# Minibinder design against a Cronobacter LuxR C-terminal-related transcriptional regulator

Target sequence: MHYTKAIITMKDKIISKPNHRSVTKVYVVTENYYFYYGVKCLIESHVHLRDNLKLAEKSSKMPDLMFLTSATEKKILITDNYLHCYIISQCCLKNTLVLPSNYNAPTYLECFGEFYDKKSEHYEKVLKRLSPRETMLLALFSSGITDDTISTKLQIHKKTVSTHRQNILSKLNLKNRHELYLLAFASKGDSL

Starting binder sequence: MMSREELKEKFGEAMQRIMKMDDDDDDDDEDDKEDIRIILLALIILQKENPEEFKKYMKELMQ

Modelled complex:
């Protein structure tokens, strides 16, 4: 007979008070309504999730990250923007779990359970990490700073700048340099 | 609990520190890890909030 530790512990605590004071918000940022609906069904079909998770309304826009950096409430963010997924995962947010949109249902269930029971540092996914230099270059590329400007300021060859860009794209599983500019241009609708 | 003004200041300092590094610098440094976190946080907060102002600041850093 398998019971989760959370269920057993909360049973003893909720005899006099319902388990409604500590609810984790789930934000699904996607253009794919069927994926959103799948997450909804997953949460509603499992009692321990239904009692502890509250799915926010579907959105194609990232939540305010200052809200996400707050230490007050546990939050789960699922996004089909893998650049955002990487960036947020590396910010070491104690009360925020960020996941990509390409997991299967069992993997989501495992992640949700571990997030509920574990310290934030145990919860960090092991991802390919950018070096400090690559991280700085990510900031420059995503802001539209040209290779020529970077090459001149850092006194490195443009080929070296291009090699760093390719390494960044490969590490982040991004297809082309356009995806590096998503932070600035997608919100404005400007062509690249 | 960092304010936006603090984040902008720390972001500029982190970028300048990394700009002065050699290309073969070690990734294990604790100061480097904090600089990485600050830069990434600025990207998702400051750039998203005001992309044109952030780009202008980035250009100033490249002077």
């Amino acid at each position: 007979m398998h019971y989760t530790k959370a269920i057993i512990t909360m049973k003893d605590k909720i005899i006099s008070k319902p388990n409604h004071r500590s609810v984790t918000k789930v934000y699904v940022v996607t253009e794919n309504y069927y994926f959103y609906y799948g997450v909804k069904c997953l949460i509603e079909s499992h009692v321990h999730l239904r009692d502890n998770l509250k799915l926010a309304e579907k959105s194609s826009k990232m939540p305010d990250l200052m809200f996400l950096t707050s230490a007050t409430e546990k939050k789960i963010l699922i996004t089909d923007n893998y650049l955002h997924c990487y960036i947020i995962s590396q910010c070491c947010l104690k009360n925020t779990l960020v996941l990509p949109s390409n997991y299967n249902a069992p993997t989501y269930l495992e992640c949700f359970g571990e997030f509920y029971d574990k310290k934030s540092e145990h919860y960090e996914k092991v991802l390919k990490r950018l070096s400090p230099r690559e991280t700085m270059l990510l900031a420059l590329f995503s802001s539209g700073i040209t290779d020529d400007t970077i090459s001149t300021k850092l006194q490195i060859h443009k080929k070296t700048v291009s090699t760093h860009r390719q390494n960044i794209l490969s590490k982040l599983n991004l297809k082309n340099r356009h995806e590096l500019y998503l932070l600035a241009f997608a919100s404005k609708g400007d062509s690249l | 609990m960092m304010s936006r003004e603090e984040l902008k200041e720390k972001f500029g300092e982190a970028m300048q520190r990394i700009m002065k590094m050699d290309d073969d610098d070690d990734d294990d440094d604790e100061d480097d890890k904090e600089d990485i976190r600050i830069i990434l946080l600025a990207l998702i907060i400051l750039q998203k909030e005001n992309p044109e102002e952030f780009k202008k600041y980035m250009k100033e850093l490249m002077q």

Every structure and binding outcome described here comes from computational prediction, with nothing measured experimentally.

## Step 1: Leu41Ala + Leu43Tyr + Met62Arg

This variant is predicted to bind far worse than the parent sequence, which is the starting binder. In the parent, Leu41 and Leu43 of helix 2 rest against the target's Cys91 and Leu138/Ala139, while Met62 of helix 3 lies on its Leu140, Thr149, Ile150 and Lys153. The variant cannot be placed reliably. Lost bulk, crowding or a positive charge beside Lys153 could each be responsible.

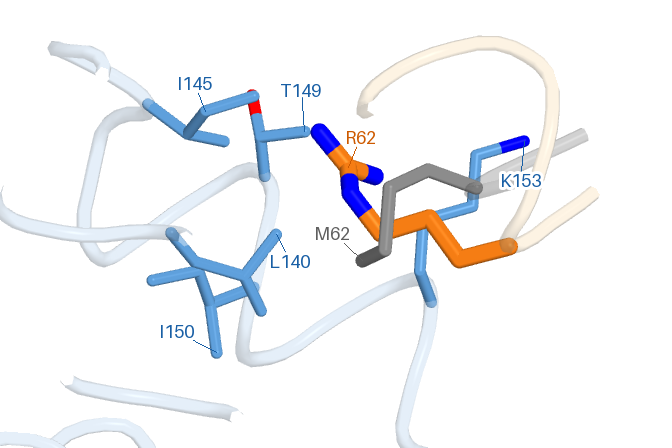
Met62Arg near target Leu140, Ile150 and Lys153, with the old side chain gray, the new one orange and target residues blue. Only one of the repeated predictions is pictured each time, with dashes for its possible hydrogen bonds; some don't hold up in repeat predictions, and the text doesn't count them.

## Step 2: Ile39Lys + Met62Gln

Predicted binding is again much worse, and the parent sequence stays. Ile39 in helix 2 normally packs against the target's Thr135. The mutations put a charge there and an amide in Met62's largely nonpolar site, probably weakening hydrophobic packing, though the modelled complex is too uncertain to show how.

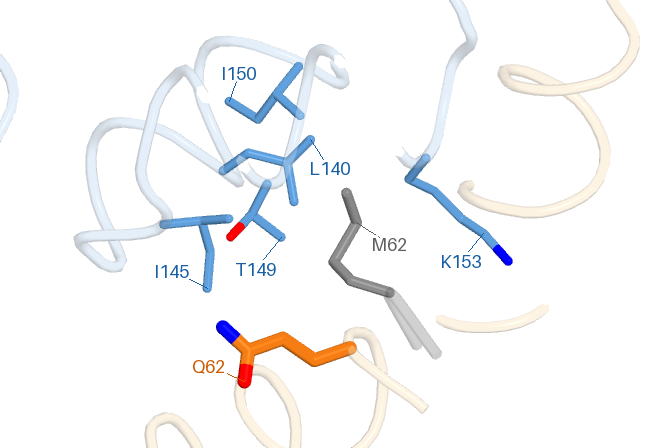
Met62Gln, overlaid on the parent's pose, by target Leu140, Thr149 and Lys153.

## Step 3: Asp23Asn + Leu40Gln

The pair is predicted to bind worse and is dropped. The binder's loop residue Asp23 forms a salt bridge with target Arg133, whereas neutral Asn23 finds no lasting partner. In helix 2, Gln40 keeps the leucine's contacts with target Ile87 and Gln90 but leaves Thr135. The missing charge pair is a plausible cause, although the two mutations are not separated.

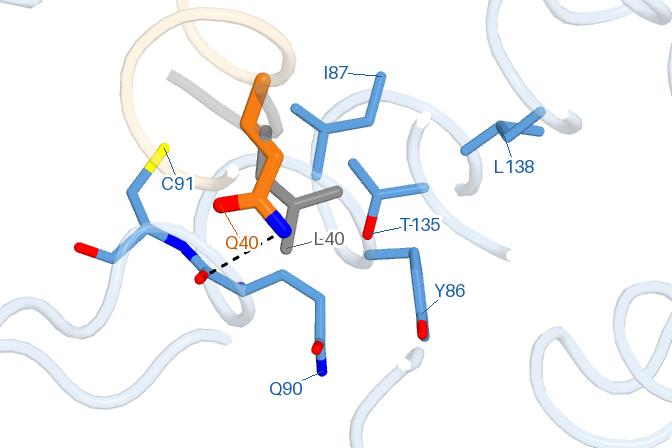
Leu40Gln among target Ile87, Gln90 and Thr135.

## Step 4: Asp27Ser + Arg37His + Leu43Ala

These mutations make predicted binding worse, so none is kept. Asp27 in the loop and Arg37 in helix 2 only graze the target to begin with. The clearest change is at binder position 43, where alanine loses target Leu138 and scarcely reaches Ala139, suggesting that this spot needs a larger nonpolar side chain.

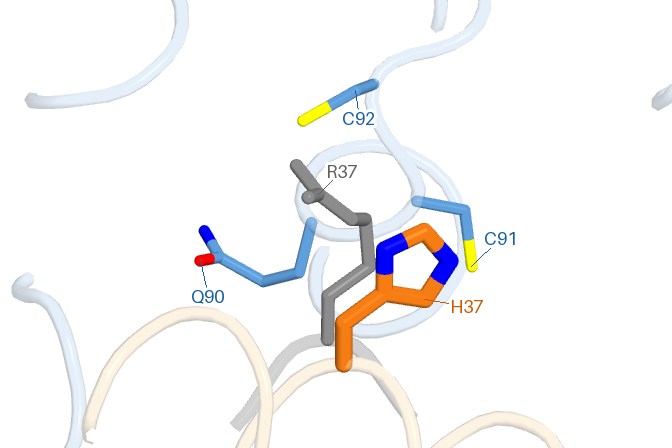
Arg37His beside target Gln90, Cys91 and Cys92.

## Step 5: Pro51Trp + Phe54Gly

The variant is expected to bind worse than the parent sequence and is set aside. Pro51 and Phe54, in helix 3, brush the target's Ala184 and Ser143, and neither replacement holds a contact. Hydrogen bonds are both gained and lost elsewhere, so the interface offers no clear explanation. Replacing an aromatic ring with flexible glycine may destabilize the binder's own helix.

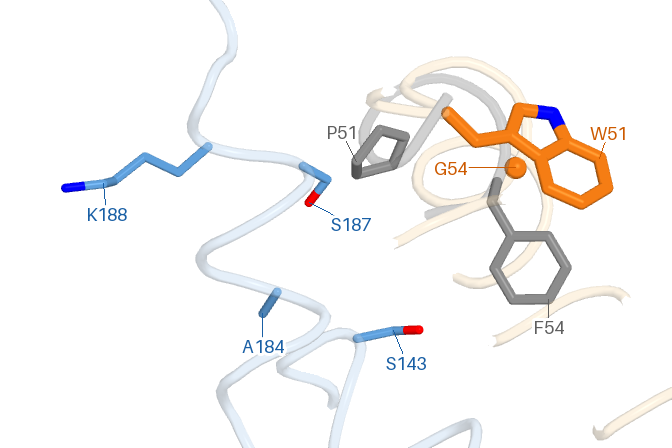
Pro51Trp + Phe54Gly near target Ser143 and Ala184.

## Step 6: Met19Ile + Asp23Glu

Predicted binding is essentially unchanged, and the parent sequence is retained. Ile19 in helix 1 covers target Met136 and Leu154, as the methionine does. Glu23 preserves the salt bridge to target Arg133 and adds a hydrogen bond to His164. Both mutations conserve the original chemistry, which likely explains why they are tolerated.

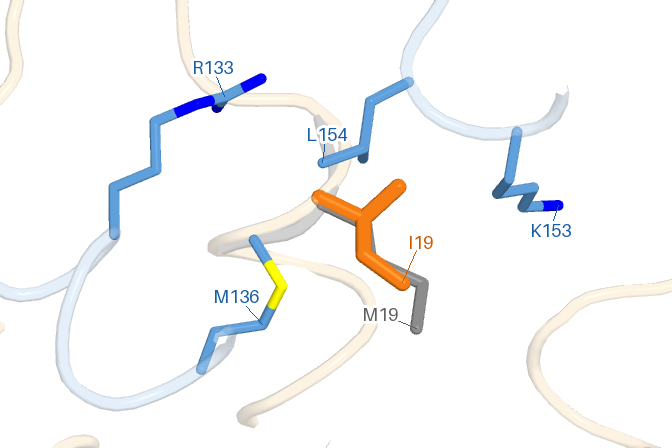
Met19Ile next to target Met136 and Leu154.

## Step 7: Ile39Arg + Leu43Glu + Ile45Val

This combination is predicted to bind far worse and is discarded. All three sites are in helix 2. Arg39 still meets target Thr135, now with a hydrogen bond, and Val45 keeps the isoleucine's contact with target Leu65. Glu43 stays on target Ala139 but loses Leu138, while the binder's Met15, Asp32 and Ile36 also give up packing. Bringing charges onto this mostly nonpolar face probably costs more than a hydrogen bond returns.

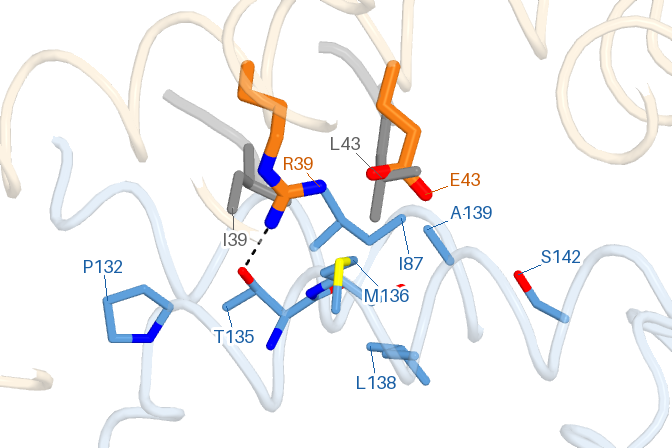
Leu43Glu + Ile39Arg facing target Thr135, Leu138 and Ala139.

## Step 8: Ile18Asp + Ile45Thr + Met58Glu

Binding is predicted to be much worse, leaving the parent sequence in place. Each helix loses a hydrophobic contact residue: Ile18 sits on the target's Pro132 and Met136, Ile45 on its Leu65, and Met58 on its Ala139, Leu140, Ser143 and Ile145. No dependable binding mode emerges, plausibly because carboxylates are costly to bury against such surfaces.

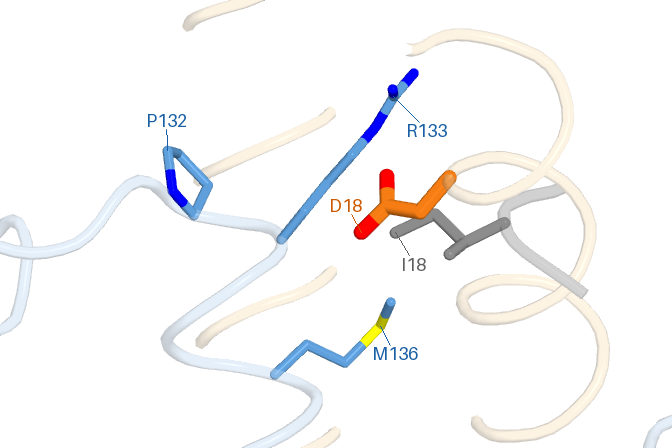
Ile18Asp by target Pro132, Arg133 and Met136.

## Step 9: Ile18Tyr + Ile39Lys + Leu40Met

The prediction is for far worse binding, and the mutations are abandoned. The variant's position on the target is uncertain. Tyr18 may be too bulky for the isoleucine's site on target Pro132 and Met136, and Met40 changes the shape presented to target Ile87 and Gln90. Lys39 recurs from step 2, hinting that a charge opposite target Thr135 is unfavorable, though it is never tested alone.

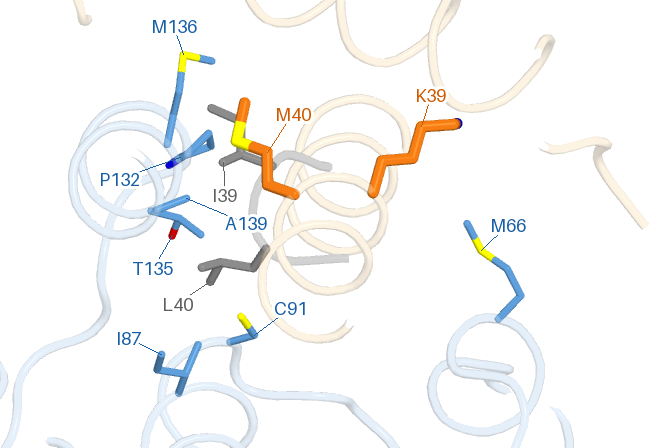
Leu40Met + Ile39Lys near target Ile87, Cys91 and Thr135.

## Step 10: Met21Phe + Asp27Leu + Gln47Arg

This variant is predicted to bind worse and is not carried forward. In the loop, Phe21 lacks Met21's backbone hydrogen bond to target Arg133, while Leu27 packs more closely on target Pro132. In helix 2, Gln47 hydrogen-bonds to target Ser143 and packs against Leu183 and Ala184. Arg47 trades these contacts for hydrogen bonds to Ser142, which may not make up for the lost packing.

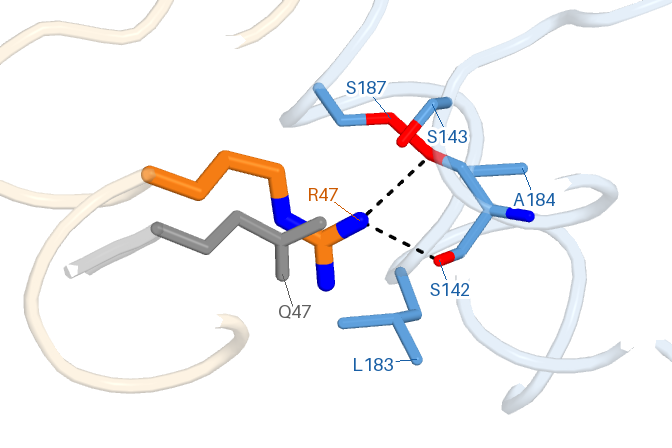
Gln47Arg among target Ser142, Ser143, Leu183 and Ala184.

## Step 11: Met15Gln + Asp23Lys

Far worse binding is predicted for this pair, so the parent sequence stands. Met15 in helix 1 normally covers the target's nonpolar Met136, Ala139 and Leu140, a poor setting for an amide. Lys23 puts a positive charge where the parent pairs with target Arg133. Either could explain why no convincing complex is modelled.

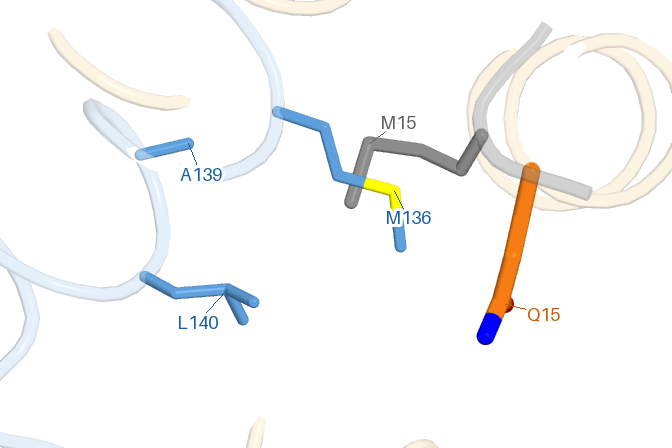
Met15Gln facing target Met136, Ala139 and Leu140.

## Step 12: Asp23Glu + Asp27Gly

The variant is predicted to bind about as well as the parent sequence and does not replace it. Glu23 again maintains the salt bridge with target Arg133, and Gly27, like the aspartate, only skims target Pro132. Together with steps 3, 6 and 11, this suggests that charge matters more than length at binder position 23.

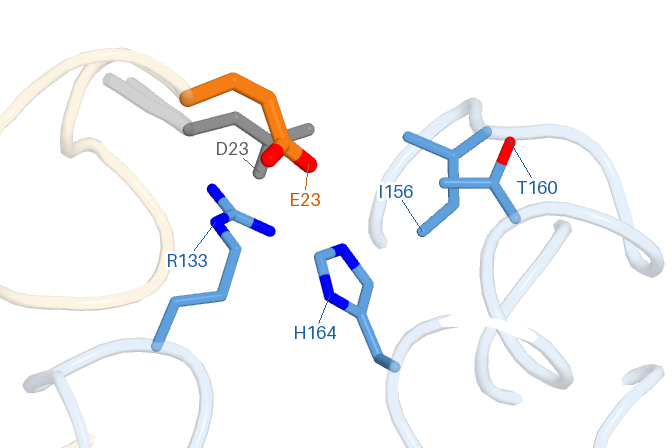
Asp23Glu near target Arg133 and His164.

## Step 13: Leu41Phe + Pro51Glu + Gln63His

Predicted binding gets worse, and the variant is dropped. Phe41 keeps the leucine's contact with target Cys91, and Glu51 reaches target Phe185, but His63 lacks the terminal glutamine's backbone hydrogen bond to target Lys153. The binder's Gln47 also loses target Ser143 and Leu183, and its Met58 loses Ile145. A small shift in how the helices sit may be responsible.

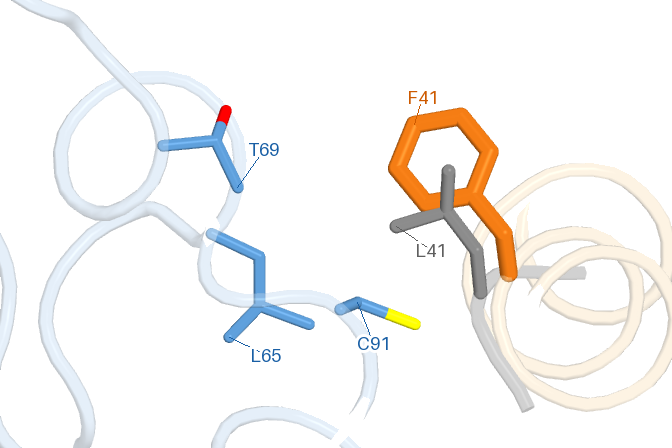
Leu41Phe beside target Leu65, Thr69 and Cys91.

## Step 14: Met1Ser + Leu40Ser

This pair is predicted to bind better and becomes the parent sequence. Binder position 1 makes no consistent contact before or after. Ser40 gives up the leucine's contacts with target Ile87 and Thr135 and lies against Gln90 and Cys91. The binder's Leu43 now reaches target Ile87 and Leu183, and its Ile44 gains Cys91, although Gln47 loses Leu183. A small residue at 40 may let helix 2 settle in a way that leucine, glutamine and methionine do not, but a contribution from Ser1 cannot be excluded.

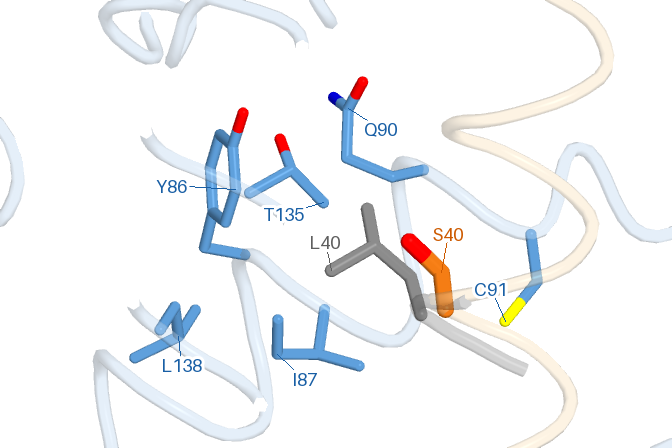
Leu40Ser among target Ile87, Gln90, Cys91 and Thr135.

## Step 15: Asp25Ala + Gln47Leu + Lys48Pro

Added to the new parent sequence, these mutations are predicted to bind better still and are kept. Loop position 25 stays clear of the target. In this parent, Gln47 packs on target Ala184 and hydrogen-bonds to its backbone; Leu47 drops that bond and covers both Leu183 and Ala184. Pro48 meets target Ala184 and Ala186, whereas Lys48 lies on Leu65.

The binder's N-terminus also engages target Met66 and Thr69, while its Asp26 loses hydrogen bonds to target Ser131 and Arg133, and its Leu43 leaves Ile87. Added nonpolar packing at the end of helix 2 is a likely benefit, though no mutation is isolated.

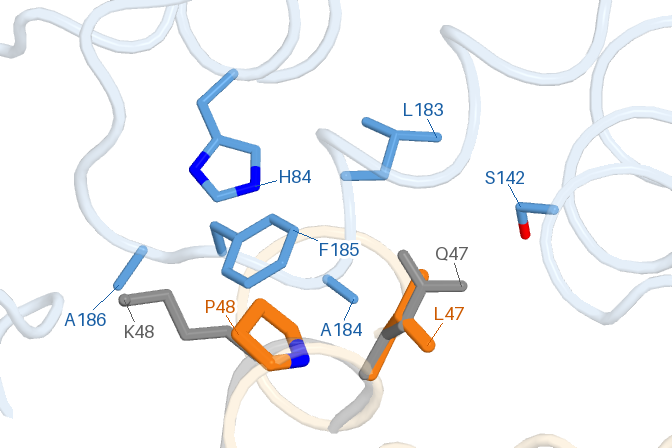
Lys48Pro + Gln47Leu near target Leu183, Ala184 and Ala186, with the previous binder overlaid on the new pose.

## Final design

The best design carries Met1Ser + Asp25Ala + Leu40Ser + Gln47Leu + Lys48Pro. It is predicted to bind far better than the starting binder, with a confidently modelled interface.

Final binder sequence: SMSREELKEKFGEAMQRIMKMDDDADDDDEDDKEDIRIISLALIILLPENPEEFKKYMKELMQ

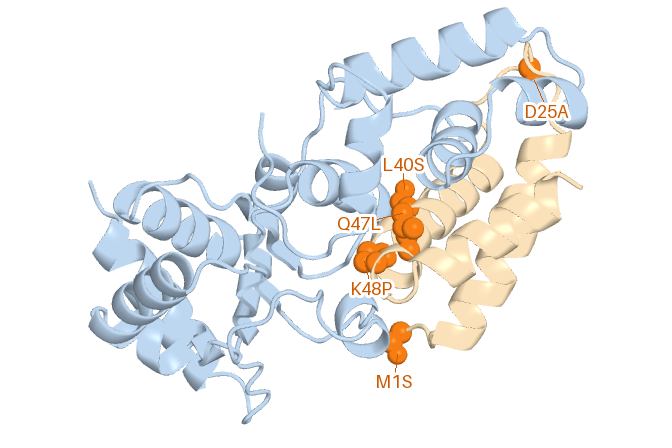
The final complex, with the target pale blue, the binder pale orange and side chains that differ from the start as orange spheres.

## What the target wants from a binder

The predictions favor a broad hydrophobic face across all three helices. The binder's Met15, Ile18, Met19, Ile39, Leu43, Met58 and Met62 cover the target surface around Pro132, Thr135, Met136, Ala139 and Leu140, with isoleucine tolerated at 19. Its Leu41, Ile44 and Ile45 extend this face toward target Cys91, Ile87 and Leu65.

They also favor an acid at binder position 23 to pair with target Arg133, a small serine at 40, which hydrogen-bonds to target Gln90 in the final model, and leucine and proline at 47 and 48 against target Leu183, Ala184 and Ala186.

Charged or polar replacements at binder positions 15, 18, 39, 43, 58 and 62, loss of the acid at 23, and alanine at 43 all accompany worse predicted binding and are best avoided. Because every step combines mutations, these preferences for individual positions remain inferences.